# A minibinder against a Bacteroides DUF3783 domain-containing protein

Target sequence: MEEVLLYNLDNEKGNRIKQLCALMKIRFKSVSRVDYLEPIGAIAGIKGVERKNIPFEGQAFTDEMIVFKNFSDKVLEDFLRRYRQSGIEKVALKAGLTPYNIVWNSFQLRDELMREHEEMSKLEK

Starting binder, 63 residues: SEERIREVKRRIREVFKEIFGVPPPKDDLAWILIAVYDDENADPELVDEILSLIRELRELEAQ

Structure prediction before any mutation:
């Protein structure tokens, strides 16, 4: 049902995130670099989004990223609140799956989230 | 009602602008929630207000 896709979080921070997910009955999946050219909807198992079966070979991004699958706004709010209360360090790149981004590959999503993150940082003044 | 839904959406945009200095670039509630929870320095009264509005919108749209 609810599931998170985890990027570059095979570490202690990621383990704490997985524990939070387990407490909330949220599934999780670590995304392998070899799959970074696949549509994210296919990685997430979204009906109607097919894998292209193009294995990635090369340098990938190392940014931590979380993608939320099948989160209602209520569940997302609860997750973000508990995440903050837990003291787990932030993951800067976070996005929900939408009808628009499920056909993007992981590089395209990461680049868009980096752009959005930088725009928000500029406006803090 | 649709009128109330439009008003709540307008208020969400206004409170977001008060927190961040600009209106949200997307009307996606997930995007807005992520942005609000990522800002550790936001005025807690404004955060409470925008979260309350989001909850109200959720209830209105569930009808």
């Amino acid at each position: 049902m609810e599931e998170v896709l985890l990027y570059n979080l095979d570490n202690e921070k990621g383990n704490r995130i997985k524990q939070l997910c387990a407490l909330m009955k949220i599934r999780f999946k670590s995304v392998s670099r070899v799959d970074y050219l696949e549509p994210i909807g296919a990685i997430a198992g979204i009906k109607g989004v097919e894998r292209k079966n193009i294995p990635f070979e090369g340098q990938a991004f190392t940014d931590e990223m979380i993608v939320f699958k099948n989160f209602s706004d209520k569940v997302l709010e609860d997750f973000l609140r508990r995440y903050r209360q837990s003291g787990i360090e932030k993951v800067a790149l976070k996005a929900g799956l939408t009808p628009y981004n499920i056909v993007w590959n992981s590089f395209q999503l990461r680049d868009e989230l980096m752009r959005e993150h930088e725009e928000m940082s500029k406006l803090e003044k | 009602s649709e009128e109330r839904i439009r008003e709540v959406k307008r208020r969400i945009r206004e409170v977001f602008k008060e927190i961040f200095g600009v209106p949200p670039p997307k009307d996606d509630l997930a995007w807005i929630l992520i942005a609000v929870y990522d800002d550790e320095n936001a005025d807690p009264e404004l955060v409470d207000e925008i979260l309350s509005l989001i909850r109200e919108l959720r209830e209105l749209e569930a009808q």

The target is a DUF3783 domain-containing protein from an unclassified Bacteroides, and the sequence may be just one domain of it. The site comprises a helix carrying D73, L76, E77, L80 and R81, another carrying E116, M120 and L123, strand residues F68 and K94, and loop residue K90. The binder meets it mainly through helix 2, using L29, W31, L33, I34, Y37 and D38. Its F20, V22 and K26 face the target's M120 helix, while R55 and R58, on binder helix 3, pair with target E77.

Every complex here is modeled, and every binding outcome is a prediction from those models, not a measurement. Each variant is built on, and compared with, the best design so far, the incumbent.

## Binder helix 2 against the target's helix and strands

The Y37A variant's predicted affinity for the target falls sharply. The tyrosine lies across target E77, L80 and R81; alanine reaches only L80 of these, though it adds a backbone hydrogen bond to R84. Elsewhere, binder R58 trades its salt bridge with E77 for one with D73. The ring probably matters because it covers both the leucine and the aliphatic stems of its charged neighbors.

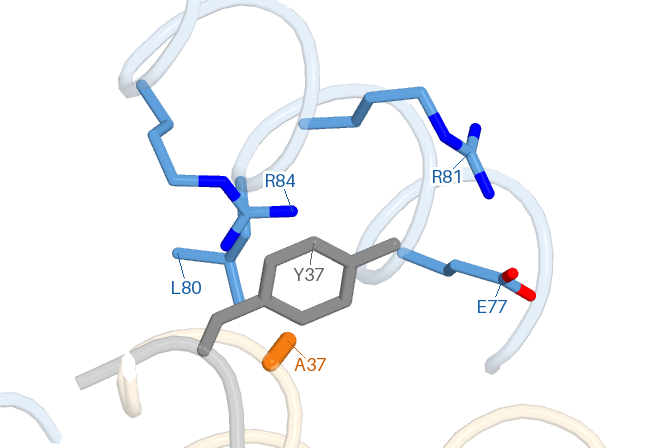
Y37A beside target E77, L80, R81 and R84, with the old side chain gray, the new one orange and target residues blue. In every panel, a dashed line is a polar contact in that particular model; the discussion ignores those that don't recur across predictions.

The computed effect of A30L/I34Y/D38M on binding is a large reduction. In the incumbent, A30 grazes target D73 and L76, I34 rests on F68 and K94, and D38 holds K94 by a salt bridge and K90 by a backbone hydrogen bond. The variant cannot be placed reliably on the target. Crowding is plausible, but the substitutions cannot be judged separately.

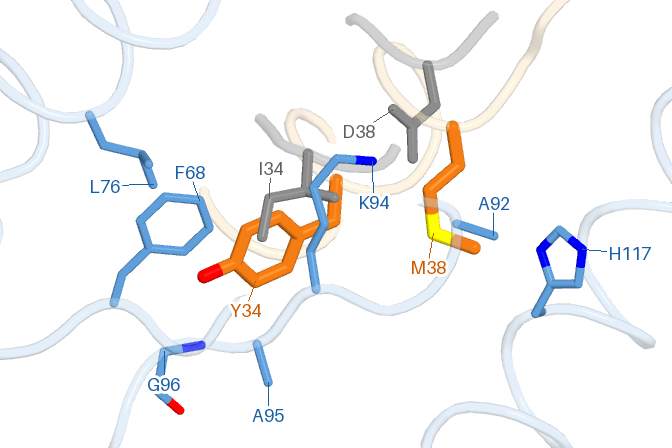
I34Y and D38M, with target F68, L76, A92, K94, A95, G96 and H117.

The I34V/D38E/E40Q substitutions are predicted to reduce affinity greatly. They shorten the side chain on target F68, lengthen the acid paired with K94, and neutralize a loop residue that only skirts R84 and K90. Each looks conservative, yet together they leave no trustworthy complex to inspect.

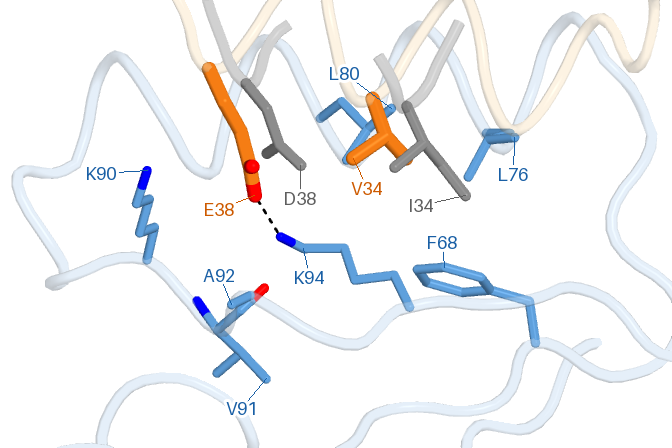
I34V and D38E, with target F68, L76, L80, K90, V91, A92 and K94.

With L33M/D38Y/R55E, the prediction is a severe regression from the incumbent. Binder L33 normally sits against target D73, L76 and E77, and the other substitutions remove the salt-bridge partners of K94 and E77. An acid facing E77 should be repelled, but with the binding mode unresolved, that remains conjecture.

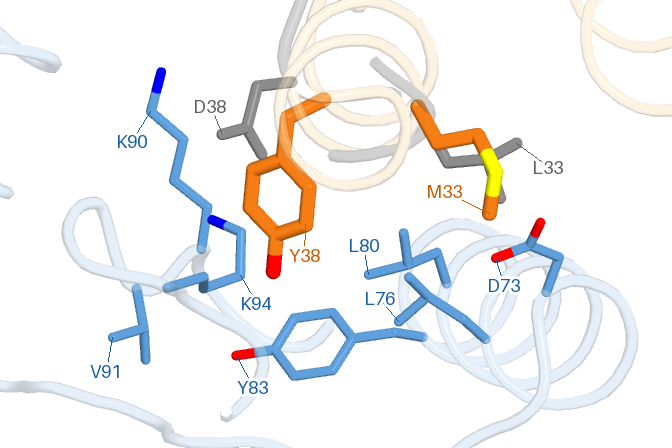
D38Y and L33M, with target D73, L76, L80, Y83, K90, V91 and K94.

For I34V alone, predicted affinity drops steeply. Valine still meets target K94 but no longer reaches F68, suggesting that the carbon it lacks completes a close hydrophobic fit. This substitution could by itself account for the poor showing of I34V/D38E/E40Q.

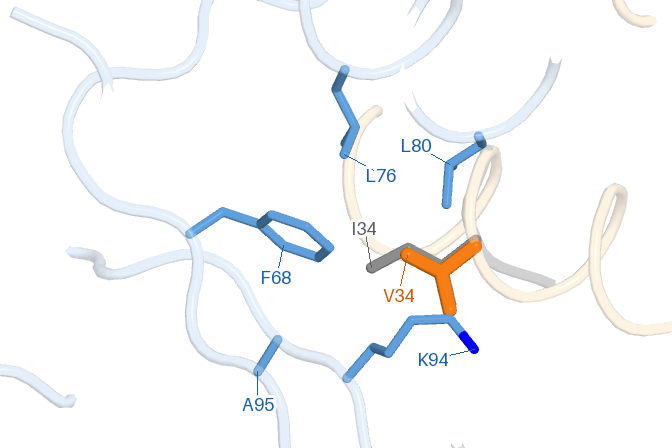
I34V, with target F68, L76, L80, K94 and A95.

## Around target E77

The effect of R55V on modeled binding is a large loss. Valine, short and uncharged, makes no lasting contact with the target, so the salt bridge from position 55 to E77 goes. Binder R58 loses its bridge to E77 too, as though the arginines together hold helix 3 against this acidic spot.

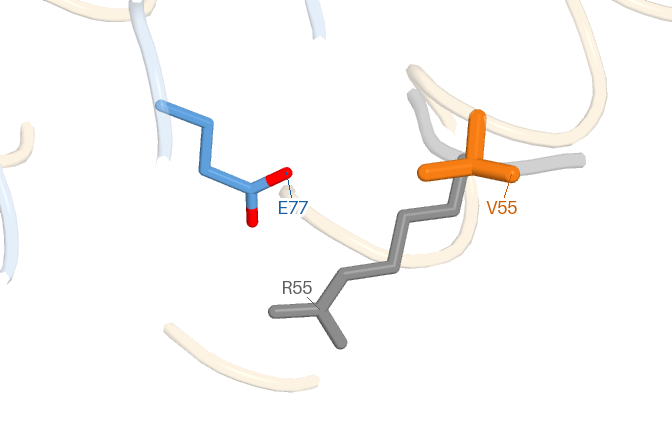
R55V, with target E77.

The L33I substitution reduces predicted affinity. Isoleucine touches the same target residues as leucine, D73, L76 and E77, and binder I34 even picks up L76, so the contacts do not explain the result. Branching at the beta carbon may suit this helical position less well.

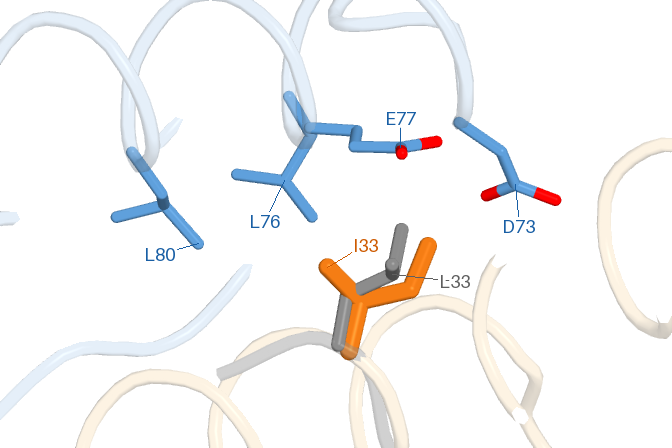
L33I, with target D73, L76, E77 and L80.

F20L/L33F/E40S is computed to bind far less well than the incumbent. It removes the ring lying on target M120, introduces one against the D73–E77 stretch, and shortens the peripheral E40. No dependable pose emerges, so I cannot say which does the damage.

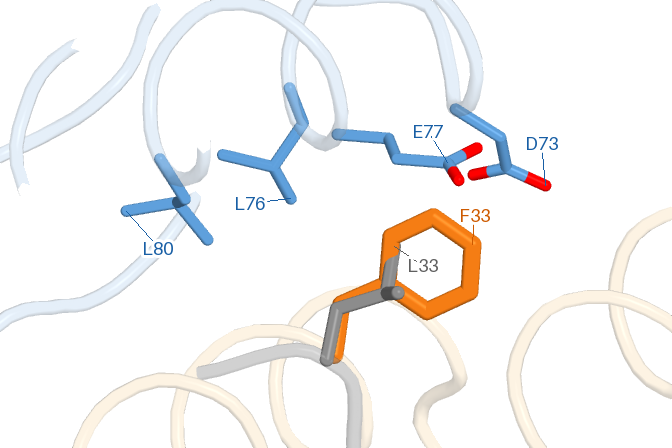
L33F, with target D73, L76, E77 and L80.

## The target's C-terminal helix and the core beside it

The D39N variant's affinity is predicted to increase. In the loop after binder helix 2, aspartate only brushes target R84, whereas asparagine settles against E124. A neutral amide of the same size can presumably approach that glutamate without repulsion. D39N is carried forward in the new incumbent.

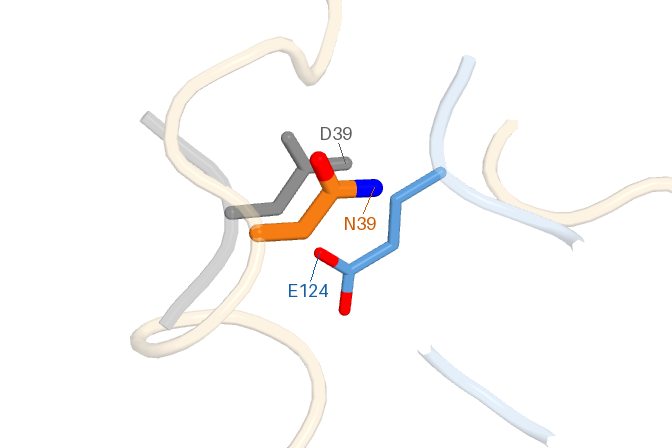
D39N, with target E124.

Judged against this incumbent, F20W/I34L/R55L brings a large reduction in predicted binding. Tryptophan extends from target M120 to E124, and L34 keeps F68 and K94 while exchanging A95 for L76 and L80. But L55 makes no steady contact, binder R58 lets go of K74 and E77, and N39 leaves E124. Losing both arginine bridges echoes R55V, although the other substitutions may contribute.

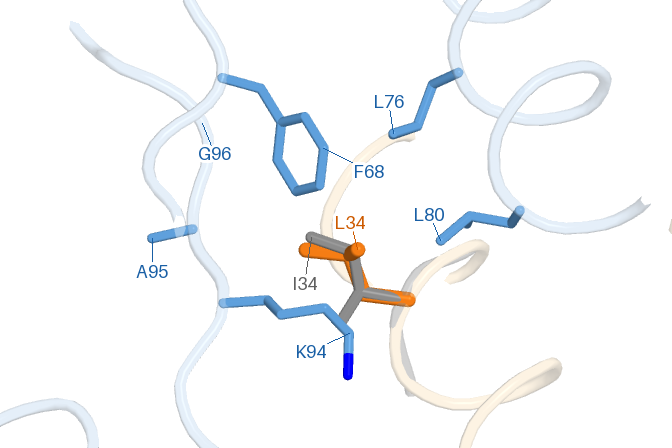
I34L, with target F68, L76, L80, K94, A95 and G96.

The W31Y substitution is essentially neutral for predicted affinity. Tryptophan donates a hydrogen bond to target E116 and lies on M120; tyrosine makes only glancing contact with either, and binder Y37 loses a backbone hydrogen bond to R84. Those tryptophan contacts appear dispensable, at least with another aromatic in place. The incumbent keeps W31.

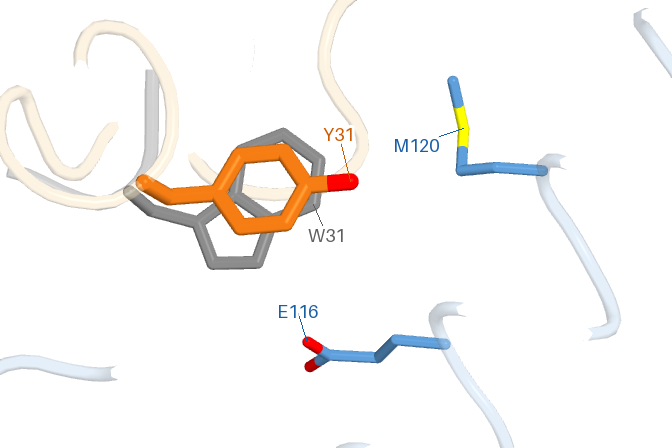
W31Y, with target E116 and M120.

For F20N/Y37Q/N39H, the models show a major step down from the incumbent. N20 still touches target M120 and H39 still touches E124. Q37 retains L80 and the backbone bond to R84 but gives up E77 and R81, just as alanine did. That parallel makes the missing ring at 37 a likely cause, though this variant does not isolate it.

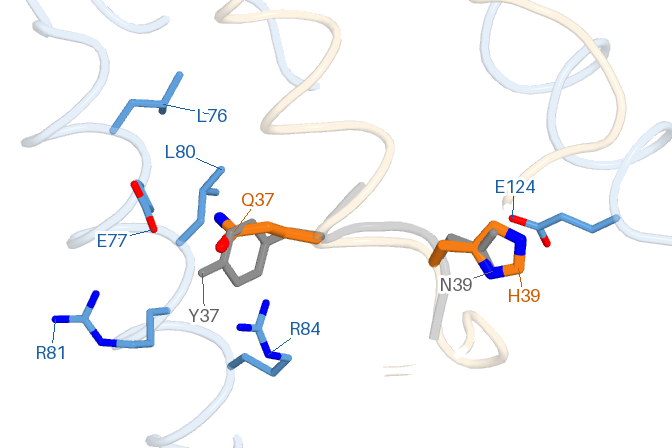
Y37Q and N39H, with target L76, E77, L80, R81, R84 and E124.

## Binder helix 2 and its flanks

The A30E variant's computed affinity decreases greatly. Alanine scarcely reaches target L76; glutamate presses against it, and binder I34 loses A95. I infer that there is little room here, and that a carboxylate is poorly placed beside a leucine and near the acidic D73. The earlier result with leucine at 30 is consistent with a size limit.

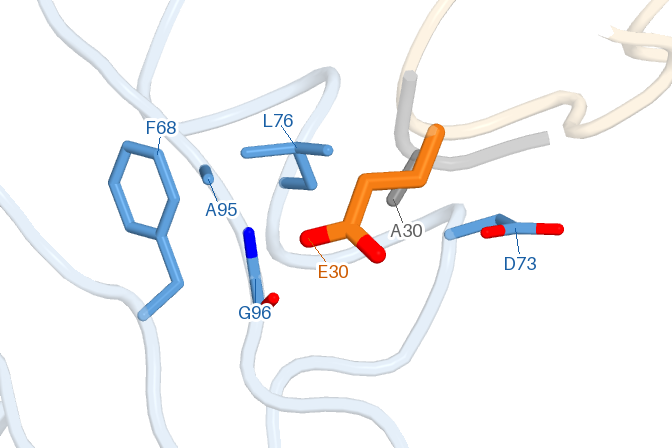
A30E, with target F68, D73, L76, A95 and G96.

The predicted effect of F20Y/K26Q/L51F on binding is strongly negative. Y20 spreads from target M120 onto L123 and E124, F51 lies on E77 and R81 where leucine hardly touched E77, and binder D48 gains a salt bridge to R81. Against this, Q26 forfeits the lysine's bridge to E116, and R58 loses its bridge to E77. The added contact may not repay those lost charge pairs.

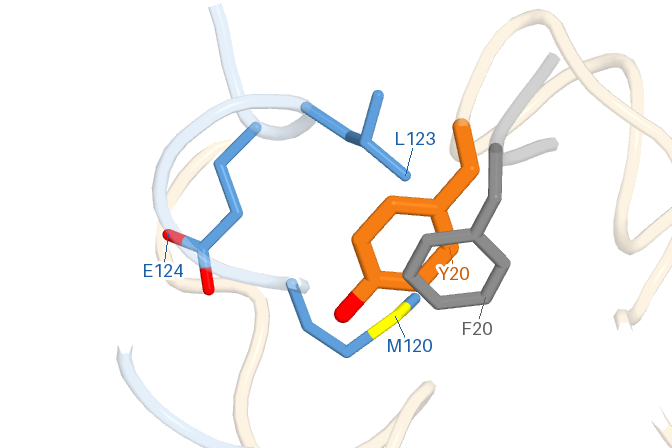
F20Y, with target M120, L123 and E124.

The D38Q substitution leaves predicted affinity about where it was. Aspartate's salt bridge to target K94 and backbone bond to K90 give way to hydrogen bonds with K94 and the backbone of V91 and A92. One polar arrangement seems to compensate for the other, so a negative charge is not essential here. D38 stays.

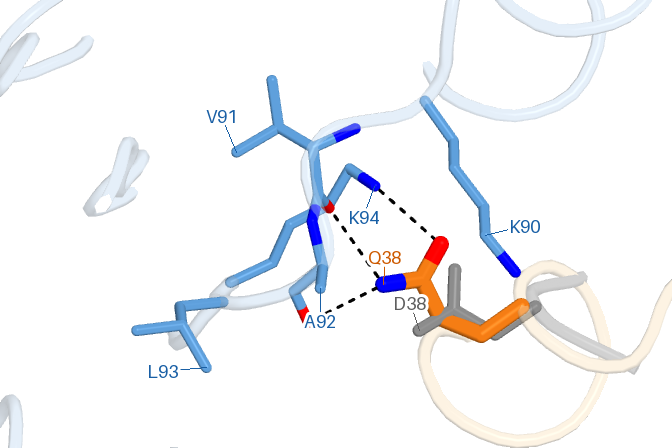
D38Q, with target K90, V91, A92, L93 and K94.

P25K/A30G/A35Q is a predicted improvement on the incumbent. Neither P25 nor A35 made steady contact with the target; now K25 lies along E119 and forms a salt bridge with it, and Q35 rests on M120. G30 stays barely in touch with L76, while binder L33 loses L76 and I34 loses A95. The new reach onto the target's C-terminal helix is an attractive explanation, but no substitution can take sole credit. All three are carried forward.

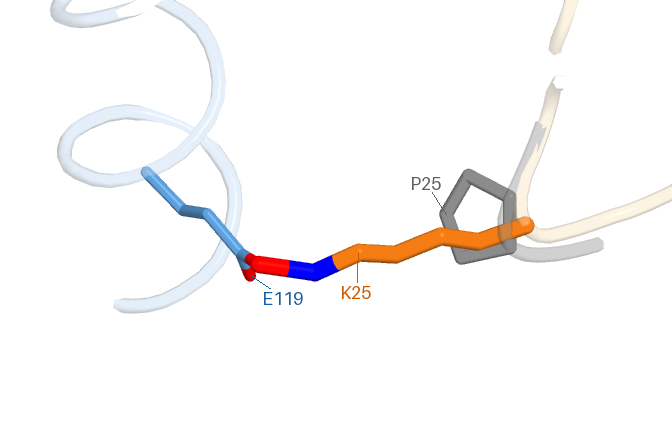
P25K, with target E119.

The F20L/Y37F/E40R variant's affinity is predicted to decrease. In the incumbent, F20 covers target M120, L123 and E124; leucine holds none of them, and binder W31 also comes off M120. F37 keeps L80 and R81 and adds E77. R40 packs against R84 and makes a backbone hydrogen bond to it, but brings like charges together. Either lost packing or repulsion could be responsible, so the cost of removing the hydroxyl at 37 remains unknown.

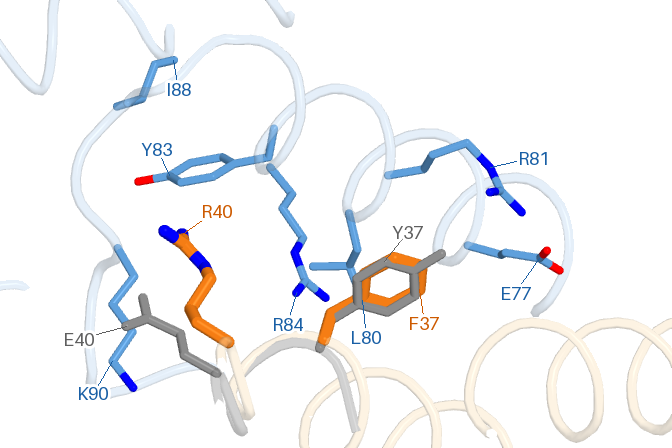
Y37F and E40R, with target E77, L80, R81, Y83, R84, I88 and K90.

## What the target asks of a binder

The best design is the start with P25K/A30G/A35Q/D39N. Its interface is modeled with confidence, and it is predicted to bind far better than the starting binder.

Best design: SEERIREVKRRIREVFKEIFGVPPKKDDLGWILIQVYDNENADPELVDEILSLIRELRELEAQ

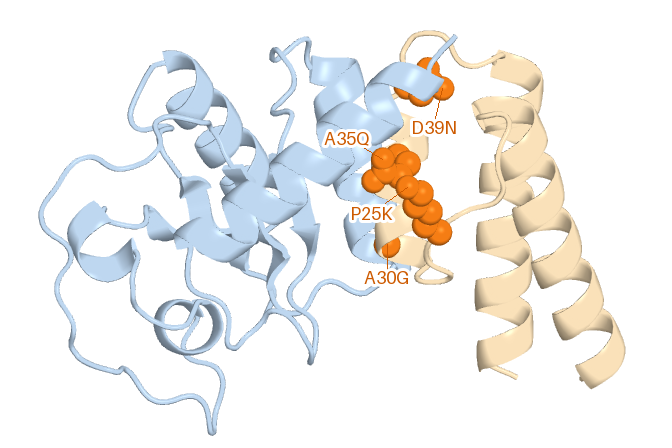
The whole final complex, with the target pale blue, the binder pale orange and side chains that differ from the start as orange spheres.

The predictions favor a closely fitted core on binder helix 2: leucine at 33 against target D73 and E77, isoleucine at 34 reaching F68, and a large aromatic, here tyrosine, at 37 over L80 and R81. Position 30 does best small, as alanine or glycine. Position 38 accepts aspartate or glutamine facing target K94, and position 31 tryptophan or tyrosine.

Around that core, they favor positive charge opposite the target's glutamates, with binder K25 at E119, K26 at E116 and R58 at E77. R55 is worth keeping too, since valine there is costly, although its own salt bridge is not evident in the final model. On the target's C-terminal helix, the preferred design has neutral N39 against E124, and Q35 and F20 on M120; the case for those last two rests only on combined substitutions.

The changes to avoid, by these predictions, are trimming 34 or 37, beta branching at 33, a bulky or acidic residue at 30, and anything that pulls the binder's arginines away from target E77.